# Fitting a minibinder to a helical face of a DUF732 protein

How does a binder grip a surface made largely of small side chains? The target, a DUF732 domain-containing protein from Streptomyces, presents helices rich in alanine and threonine, with a few longer polar residues and a tyrosine. Our 68-residue minibinder meets them with its β-strands and loops.

Target: MSGPDGPHRRAYLQTLETADQRLTADPDEAVDNGRNGCLDILRHKPGPTQIGNMQRRFSTQVPDLNPAAAQTVLAAARAYICPDA

Starting binder: MTVIVRDARSNATAIAVRMPDGSVTVIAHDRETGKLRAKVTVPASRFGRRASRRDLRRLAEEVLRRLR

Modelled complex:
């Protein structure tokens, strides 16, 4: 999984900040988590699984990340990391 | 709940997010540069009920239209 490029990385991280500013405490990790979310999407994981995996990926920075915020990360990943997914 | 809308005329992508408090935030970025072009938060009271997917899409489309 490649990317995101500079403009898309910026948009992705800014979107995460809107959901919960702790999501971007480690920006490189946040991007890596977005790439892994894209892989779940491409592998056709069920929606609840995609959300649960995303909650786990961020559990250190955001314990008890709510499902809406996790879904926001997945939406940002689909918008800016894997737009063809 | 989230909705993504892309708009060629404004050259921007908008994401609408329903927050836990029932408000909706729409954030729009330029498609080519990634720069922030809009951030709008609409309080929960404006929806009567919890905002629907259709409400989110309408808000995202309105934001994009104003950027044209």
């Amino acid at each position: 999984m490649s990317g995101p490029d500079g403009p898309h990385r910026r948009a992705y991280l800014q979107t995460l900040e809107t959901a919960d500013q702790r999501l971007t405490a480690d920006p490189d990790e946040a991007v890596d988590n977005g790439r892994n979310g894209c892989l779940d999407i491409l592998r056709h994981k069920p929606g609840p699984t995609q959300i649960g995996n995303m909650q786990r990926r961020f559990s250190t920075q955001v314990p008890d990340l709510n499902p809406a915020a996790a879904q926001t990360v997945l939406a940002a990943a689909r918008a800016y990391i894997c737009p063809d997914a | 709940m989230t909705v993504i809308v892309r708009d060629a005329r404004s050259n921007a992508t908008a994401i609408a997010v329903r927050m836990p408090d029932g408000s909706v935030t729409v954030i729009a970025h330029d498609r080519e540069t990634g720069k922030l072009r809009a951030k709008v938060t609409v309080p929960a009271s404006r929806f009567g009920r919890r905002a629907s997917r259709r409400d989110l899409r309408r808000l995202a489309e309105e934001v994009l239209r104003r950027l044209r």

Nothing here has been made or tested, so every structure and binding effect is a prediction. Each step makes substitutions in the working design, the best binder so far, and is compared with it.

## The central strands and nearby loops

Q: In step 1, binder M19 grazes target T18 and A19, while loop residues R31 and K35 brush target H8 and R10, respectively. What's the predicted binding outcome of M19F, R31N and K35R?

A: A large reduction. No reliable complex emerges, so the contacts cannot explain the loss. The starting binder stays.

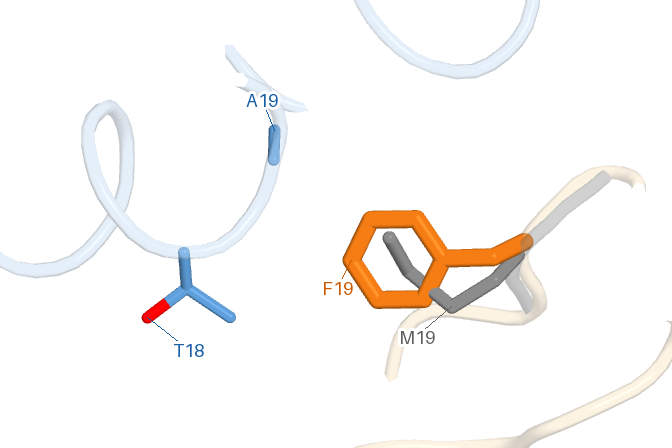
M19F beside target T18 and A19, with the old side chain gray, the new one orange and target residues blue, as in all close-ups. Each close-up shows one of several predicted models, with close polar atoms joined by dashes; the description keeps to bonds found in a majority of the models.

Q: Step 2 makes only R31N and K35R, at those light contacts with target H8 and R10. Can you tell what this does to predicted affinity?

A: It lowers it sharply, again with no dependable pose. The loop pair is enough to cause a loss without M19F, and is discarded.

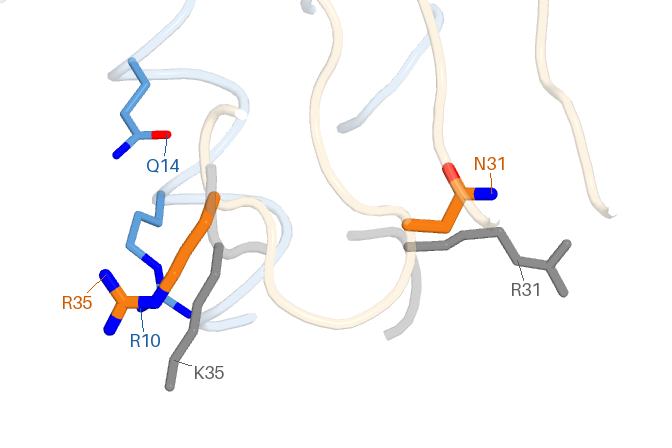
K35R and R31N with target R10 and Q14.

Q: Binder V17 rests on target T72, I27 on target T15, and K35 skims target R10. Is step 3, with V17L, I27P and K35R, likely to strengthen binding?

A: Yes, the predicted gain is large, and all three enter the working design. L17 reaches both target T18 and T72, perhaps usefully bridging two helices. Yet P27 makes no steady contact, R35 puts positive charge near target R10, and binder I15 loses target A76. No single substitution can claim the credit.

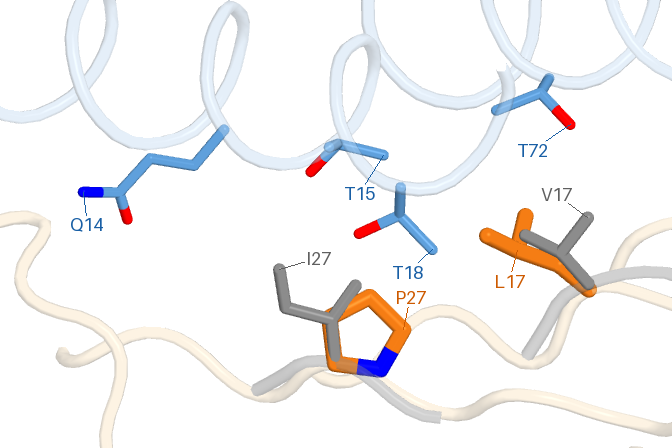
V17L and I27P with target Q14, T15, T18 and T72.

Q: Binder H29 packs against target A11 and Q14, hydrogen bonding to the latter. G34 skims target P7, R10, A11 and Q14, and R35 lies near that same arginine. What's the expected outcome of step 4, H29K, G34A and R35M?

A: A steep reduction, with no trustworthy pose, so none is kept. Lysine may fail to replace histidine's ring packing and hydrogen bond, or alanine may strain a loop that needs glycine.

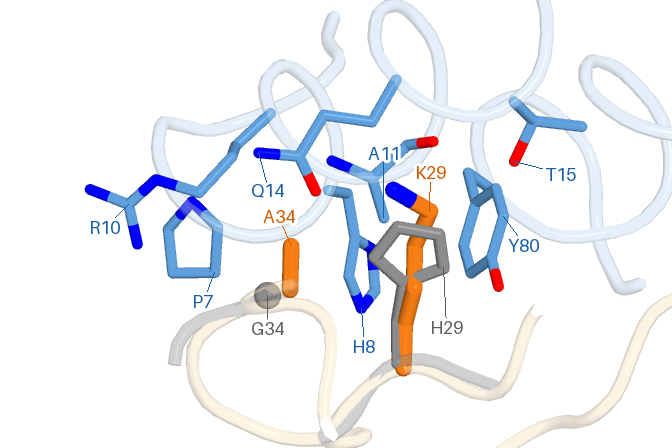
H29K and G34A, overlaid on the working design's pose, with target A11, Q14 and their neighbours.

Q: Binder L17 spans target T18 and T72, M19 grazes target T18 and A19, and P20 sits on target A68. What does step 5, L17I, M19F and P20I, do to modelled affinity?

A: It lowers it greatly, and all are dropped. I17 now meets target Q71, T72 and A75, F19 meets target A68 and Q71, and I20 has no steady partner. Binder H29 reaches target Y80 and I4 leaves target A75. Despite new hydrogen bonds elsewhere, the binder seems to have slid into a poorer position.

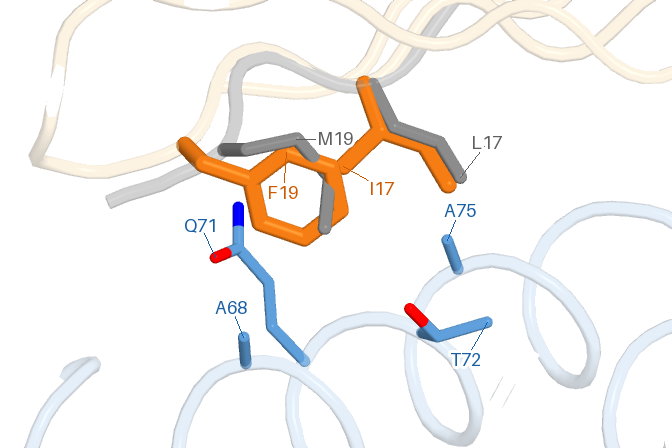
L17I and M19F with target A68, Q71, T72 and A75, the old binder laid onto the new pose.

## The first strand and the flanking contacts

Q: Binder R6 hydrogen bonds to the backbone of target R78, and R31 barely reaches target H8. Is step 6, R6H with R31P, likely to strengthen binding?

A: No, it probably weakens it greatly, and neither is kept. The placement becomes uncertain. Histidine may be too short for arginine's hydrogen bond, or proline may distort the loop.

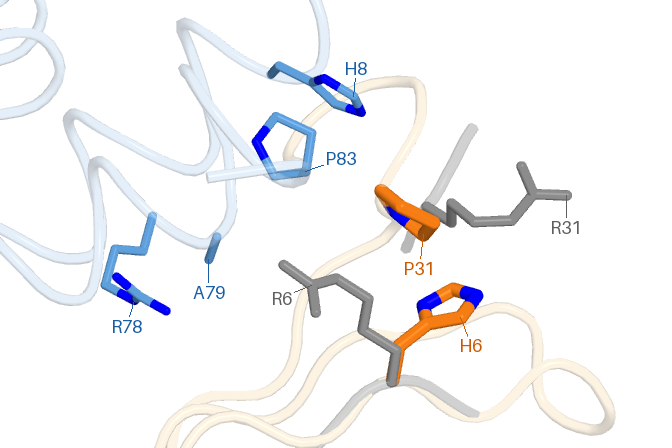
R31P and R6H, overlaid on the working design's pose, with target H8, R78, A79 and P83.

Q: Binder T13 packs against target Y80, M19 lightly touches target T18 and A19, and E32 brushes target P7. What's the predicted outcome of step 7, T13R, M19F and E32N?

A: A large reduction, with no settled pose, so the set is discarded. Arginine might crowd the tyrosine where compact threonine fits, but its effect is not isolated.

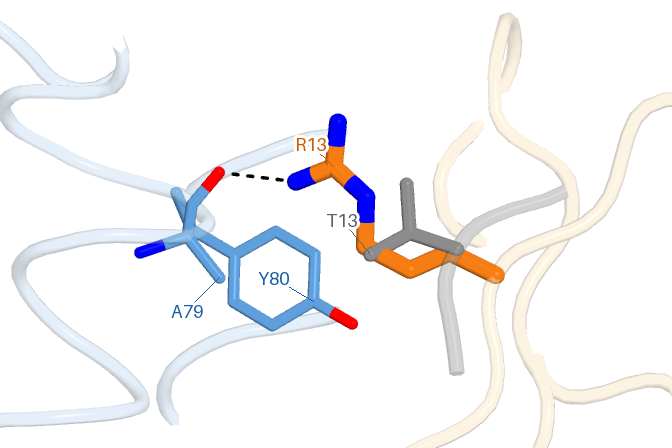
T13R with target A79 and Y80.

Q: Binder P20 rests on target A68, while P27 has no steady partner. What does step 8, P20Q with P27A, do to computed affinity?

A: It lowers it sharply and leaves no convincing complex. Both prolines stay. Proline restricts backbone motion, so either might hold a useful shape, even without touching the target.

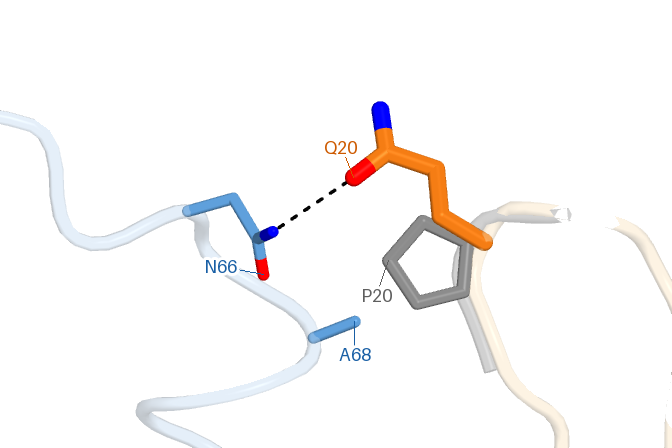
P20Q with target N66 and A68.

Q: Binder I4 lies across target A75, R78 and A79. Is step 9, I4L alone, likely to strengthen binding?

A: No, a large loss is predicted, and isoleucine stays. Of those partners, L4 keeps only A79. Binder T2 gains a hydrogen bond to target T72, but M1 loses its bond to target Q71 and P20 leaves target A68. The two side chains are isomers, so shape probably matters: isoleucine branches nearer the backbone, which suits a strand and apparently this shallow patch.

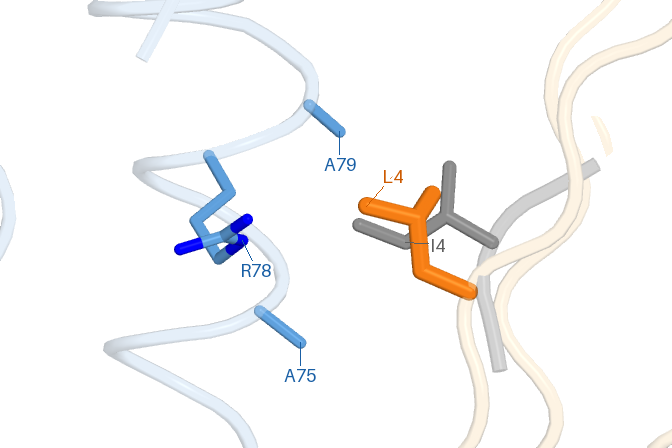
I4L with target A75, R78 and A79.

Q: Step 10 changes only binder P20, which sits against target A68. What's the expected binding outcome of P20I?

A: A large reduction, so P20 remains. I20 packs against target N66 instead, and binder R35 moves away from target R10. Easing that repulsion does not compensate, suggesting that proline's hold on the loop matters more.

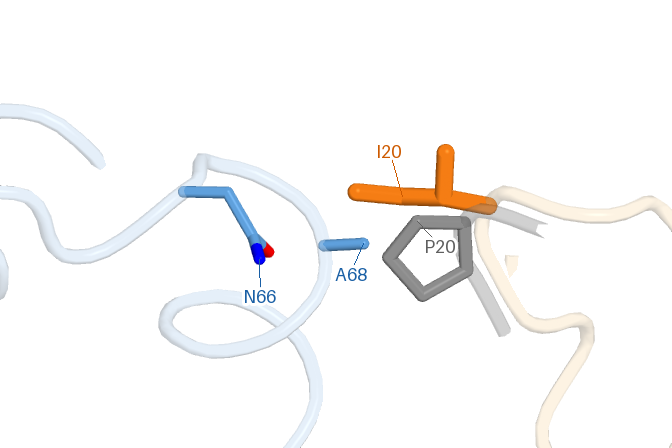
P20I with target N66 and A68.

Q: The backbone of binder M1 hydrogen bonds to target Q71, I15 covers target A75, A79 and Y80, and R35 is near target R10. Can you tell what step 11, M1E, I15V and R35K, does to predicted affinity?

A: It lowers it greatly, and none is retained. E1 and K35 only brush their partners, and binder P20 leaves target A68, although T2 bonds to target T72. V15 touches target T15 and Y80 but neither alanine, so the shorter side chain may underfill this spot.

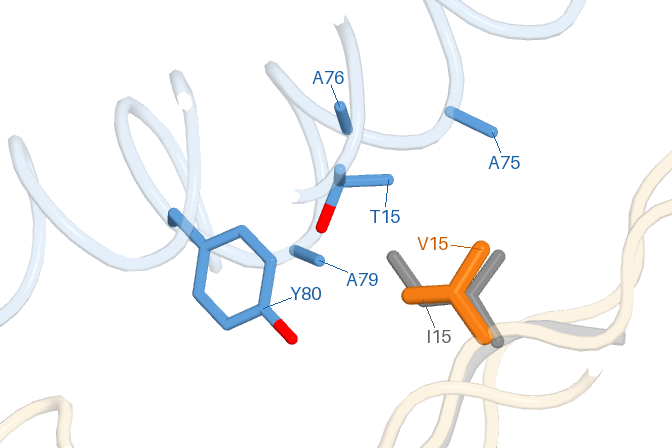
I15V with target T15, A75, A76, A79 and Y80.

Q: Binder M1 has its backbone bond to target Q71, and G34 skims target P7, R10, A11 and Q14. Is step 12, M1Q with G34M, likely to strengthen binding?

A: No, it probably weakens it considerably, and both are dropped. Q1 loses the bond. M34 packs against target P7, H8, A11 and Y80, and binder T2 gains target T72, but binder I4, T13 and I15 each lose a partner. The added bulk may prise the strands away.

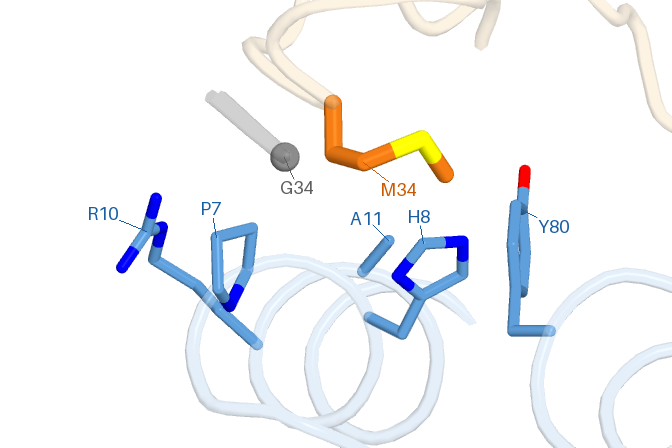
G34M with target P7, H8, R10, A11 and Y80.

Q: Step 13 changes binder G34, with its light contacts around target A11, and K39, which grazes target T18. What's the modelled outcome of G34M with K39F?

A: A large reduction with no reliable pose, so neither is kept. Every replacement of G34 has accompanied a loss, hinting that space or backbone freedom is needed there, though none is tested alone.

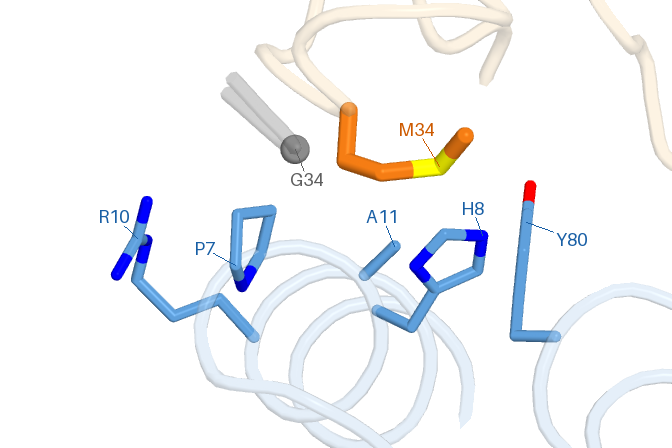
G34M with target P7, H8, R10, A11 and Y80.

## The patch around target T18 and T72

Q: Binder L17 packs between target T18 and T72, and E32 barely meets target P7. What does step 14, L17Q with E32K, do to expected affinity?

A: It lowers it sharply, the pose becomes uncertain, and both are discarded. Glutamine may be too long for a polar residue here, or reversing the loop's charge may hurt near target R10.

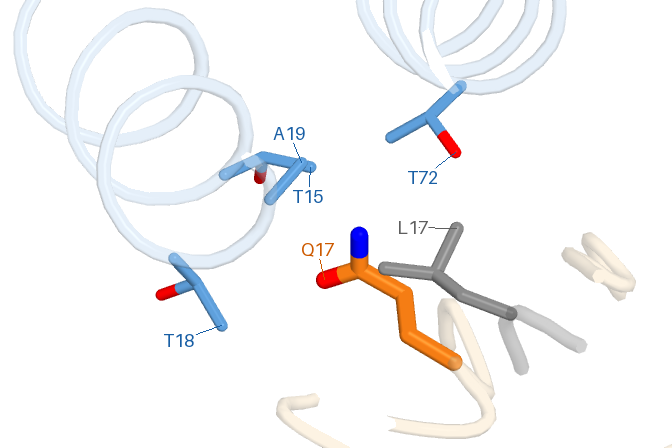
L17Q with target T15, T18, A19 and T72.

Q: Binder M19 only grazes target T18 and A19. Is step 15, M19F alone, likely to strengthen binding?

A: Yes, a clear gain is predicted, and F19 joins the working design. It packs against target A19, plausibly because a flat, rigid ring covers an alanine better than flexible methionine does. Its earlier losses probably reflect the accompanying substitutions.

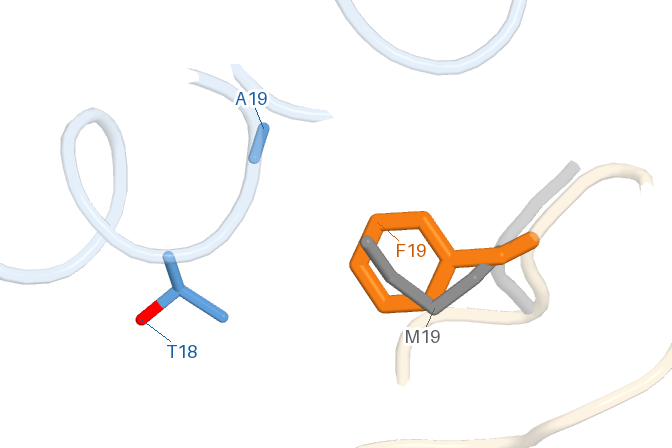
M19F with target T18 and A19.

Q: Binder L17 contacts target T18 and T72, while R31 brushes target P7 and H8. What's the predicted outcome of step 16, L17S with R31K?

A: An improvement, and both carry forward. S17 hydrogen bonds to target T72, while K31 merely skims target H8. Binder F19 gains target A68, I15 regains target A76, P20 shifts to target N66, and T25 leaves target T18. A small hydroxyl partner for threonine may let the strand settle, though the lysine could contribute too.

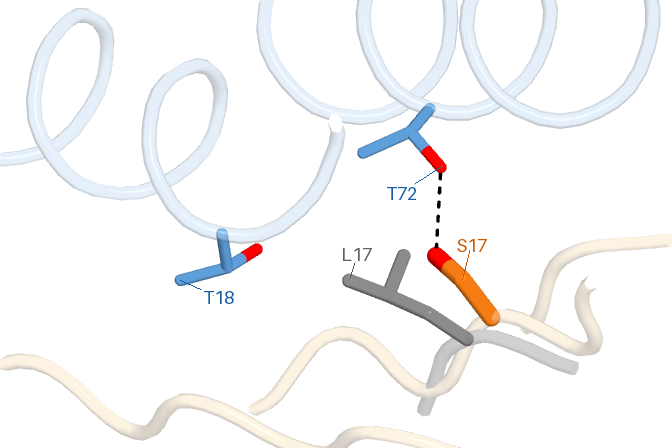
L17S with target T18 and T72.

Q: Binder I4 covers target A75, R78 and A79, I15 covers target A75, A76 and Y80, and F19 covers target A19 and A68. What does step 17, I4W, I15T and F19K, do to computed affinity?

A: It lowers it greatly, with no credible pose, and none is kept. Adding bulk, polarity and charge at three nonpolar contacts probably spoils the packing, but the blame cannot be divided.

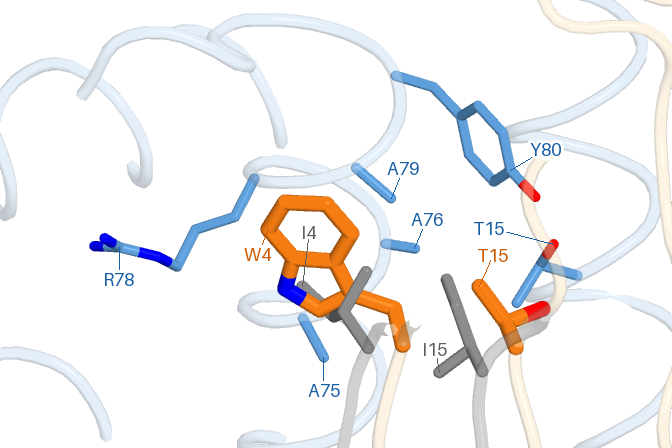
I15T and I4W with target A75, A76, R78, A79 and Y80.

Q: Binder K39 now packs against target T18. Is step 18, K39Y, likely to strengthen binding?

A: No, it probably weakens it, though less drastically than the other losses, and lysine stays. Y39 touches the same threonine, so the contacts do not explain the difference.

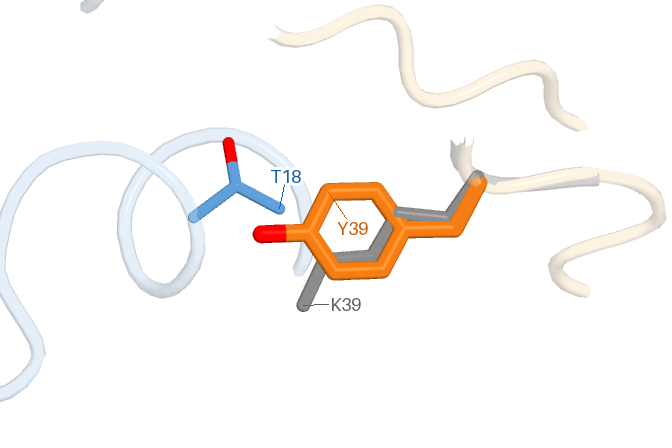
K39Y with target T18.

Q: Binder S17 hydrogen bonds to target T72, and F19 lies on target A19 and A68. What's the expected outcome of step 19, S17V with F19N?

A: A large reduction, and both are dropped. V17 touches target T72 but has no hydroxyl to bond with, N19 finds no steady partner, and binder P20 leaves target N66. Losing either the bond or the ring could be responsible.

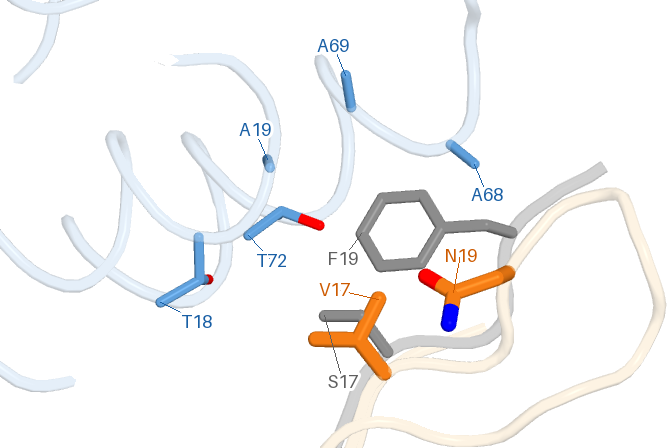
F19N and S17V with target T18, A19, A68, A69 and T72.

## The whole interface

The best design comes from step 16 and differs from the start by V17S, M19F, I27P, R31K and K35R. It is predicted to bind far better, with a confidently modelled interface.

Final binder: MTVIVRDARSNATAIASRFPDGSVTVPAHDKETGRLRAKVTVPASRFGRRASRRDLRRLAEEVLRRLR

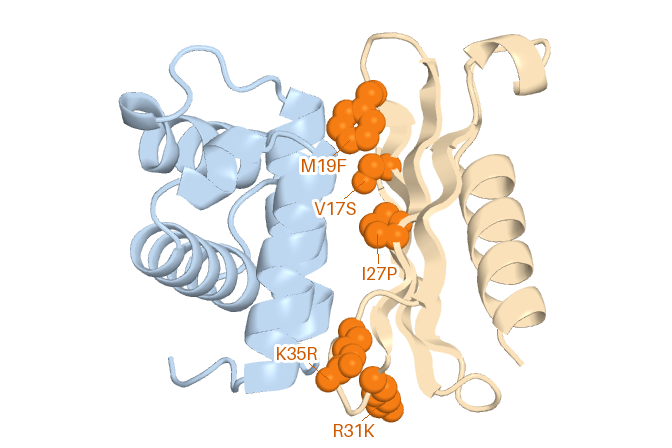
The final complex, with the target pale blue, the binder pale orange and side chains that differ from the start as orange spheres.

The predictions favor closely fitted nonpolar side chains over this target's alanines: binder I4 on target A75, R78 and A79, I15 on target A75, A76 and Y80, and F19 on target A19 and A68. Binder P20 appears to steady the adjoining loop. Single substitutions support I4, F19 and P20, and also lysine over tyrosine at binder position 39, beside target T18.

Around that packing, the favored design has hydrogen bonds from binder S17 to target T72 and from H29 to target Q14, and from the backbones of binder M1 and T33 to target Q71 and R10. Compact binder T13 meets target Y80, and P27 meets target T18. These preferences are less certain, since none is tested alone.

The predictions argue against reshaping binder I4 or replacing P20, and more tentatively against shortening I15, filling the space at G34 or making position 19 polar. On this surface, they favor preserving the fit of the strands over simply adding contacts.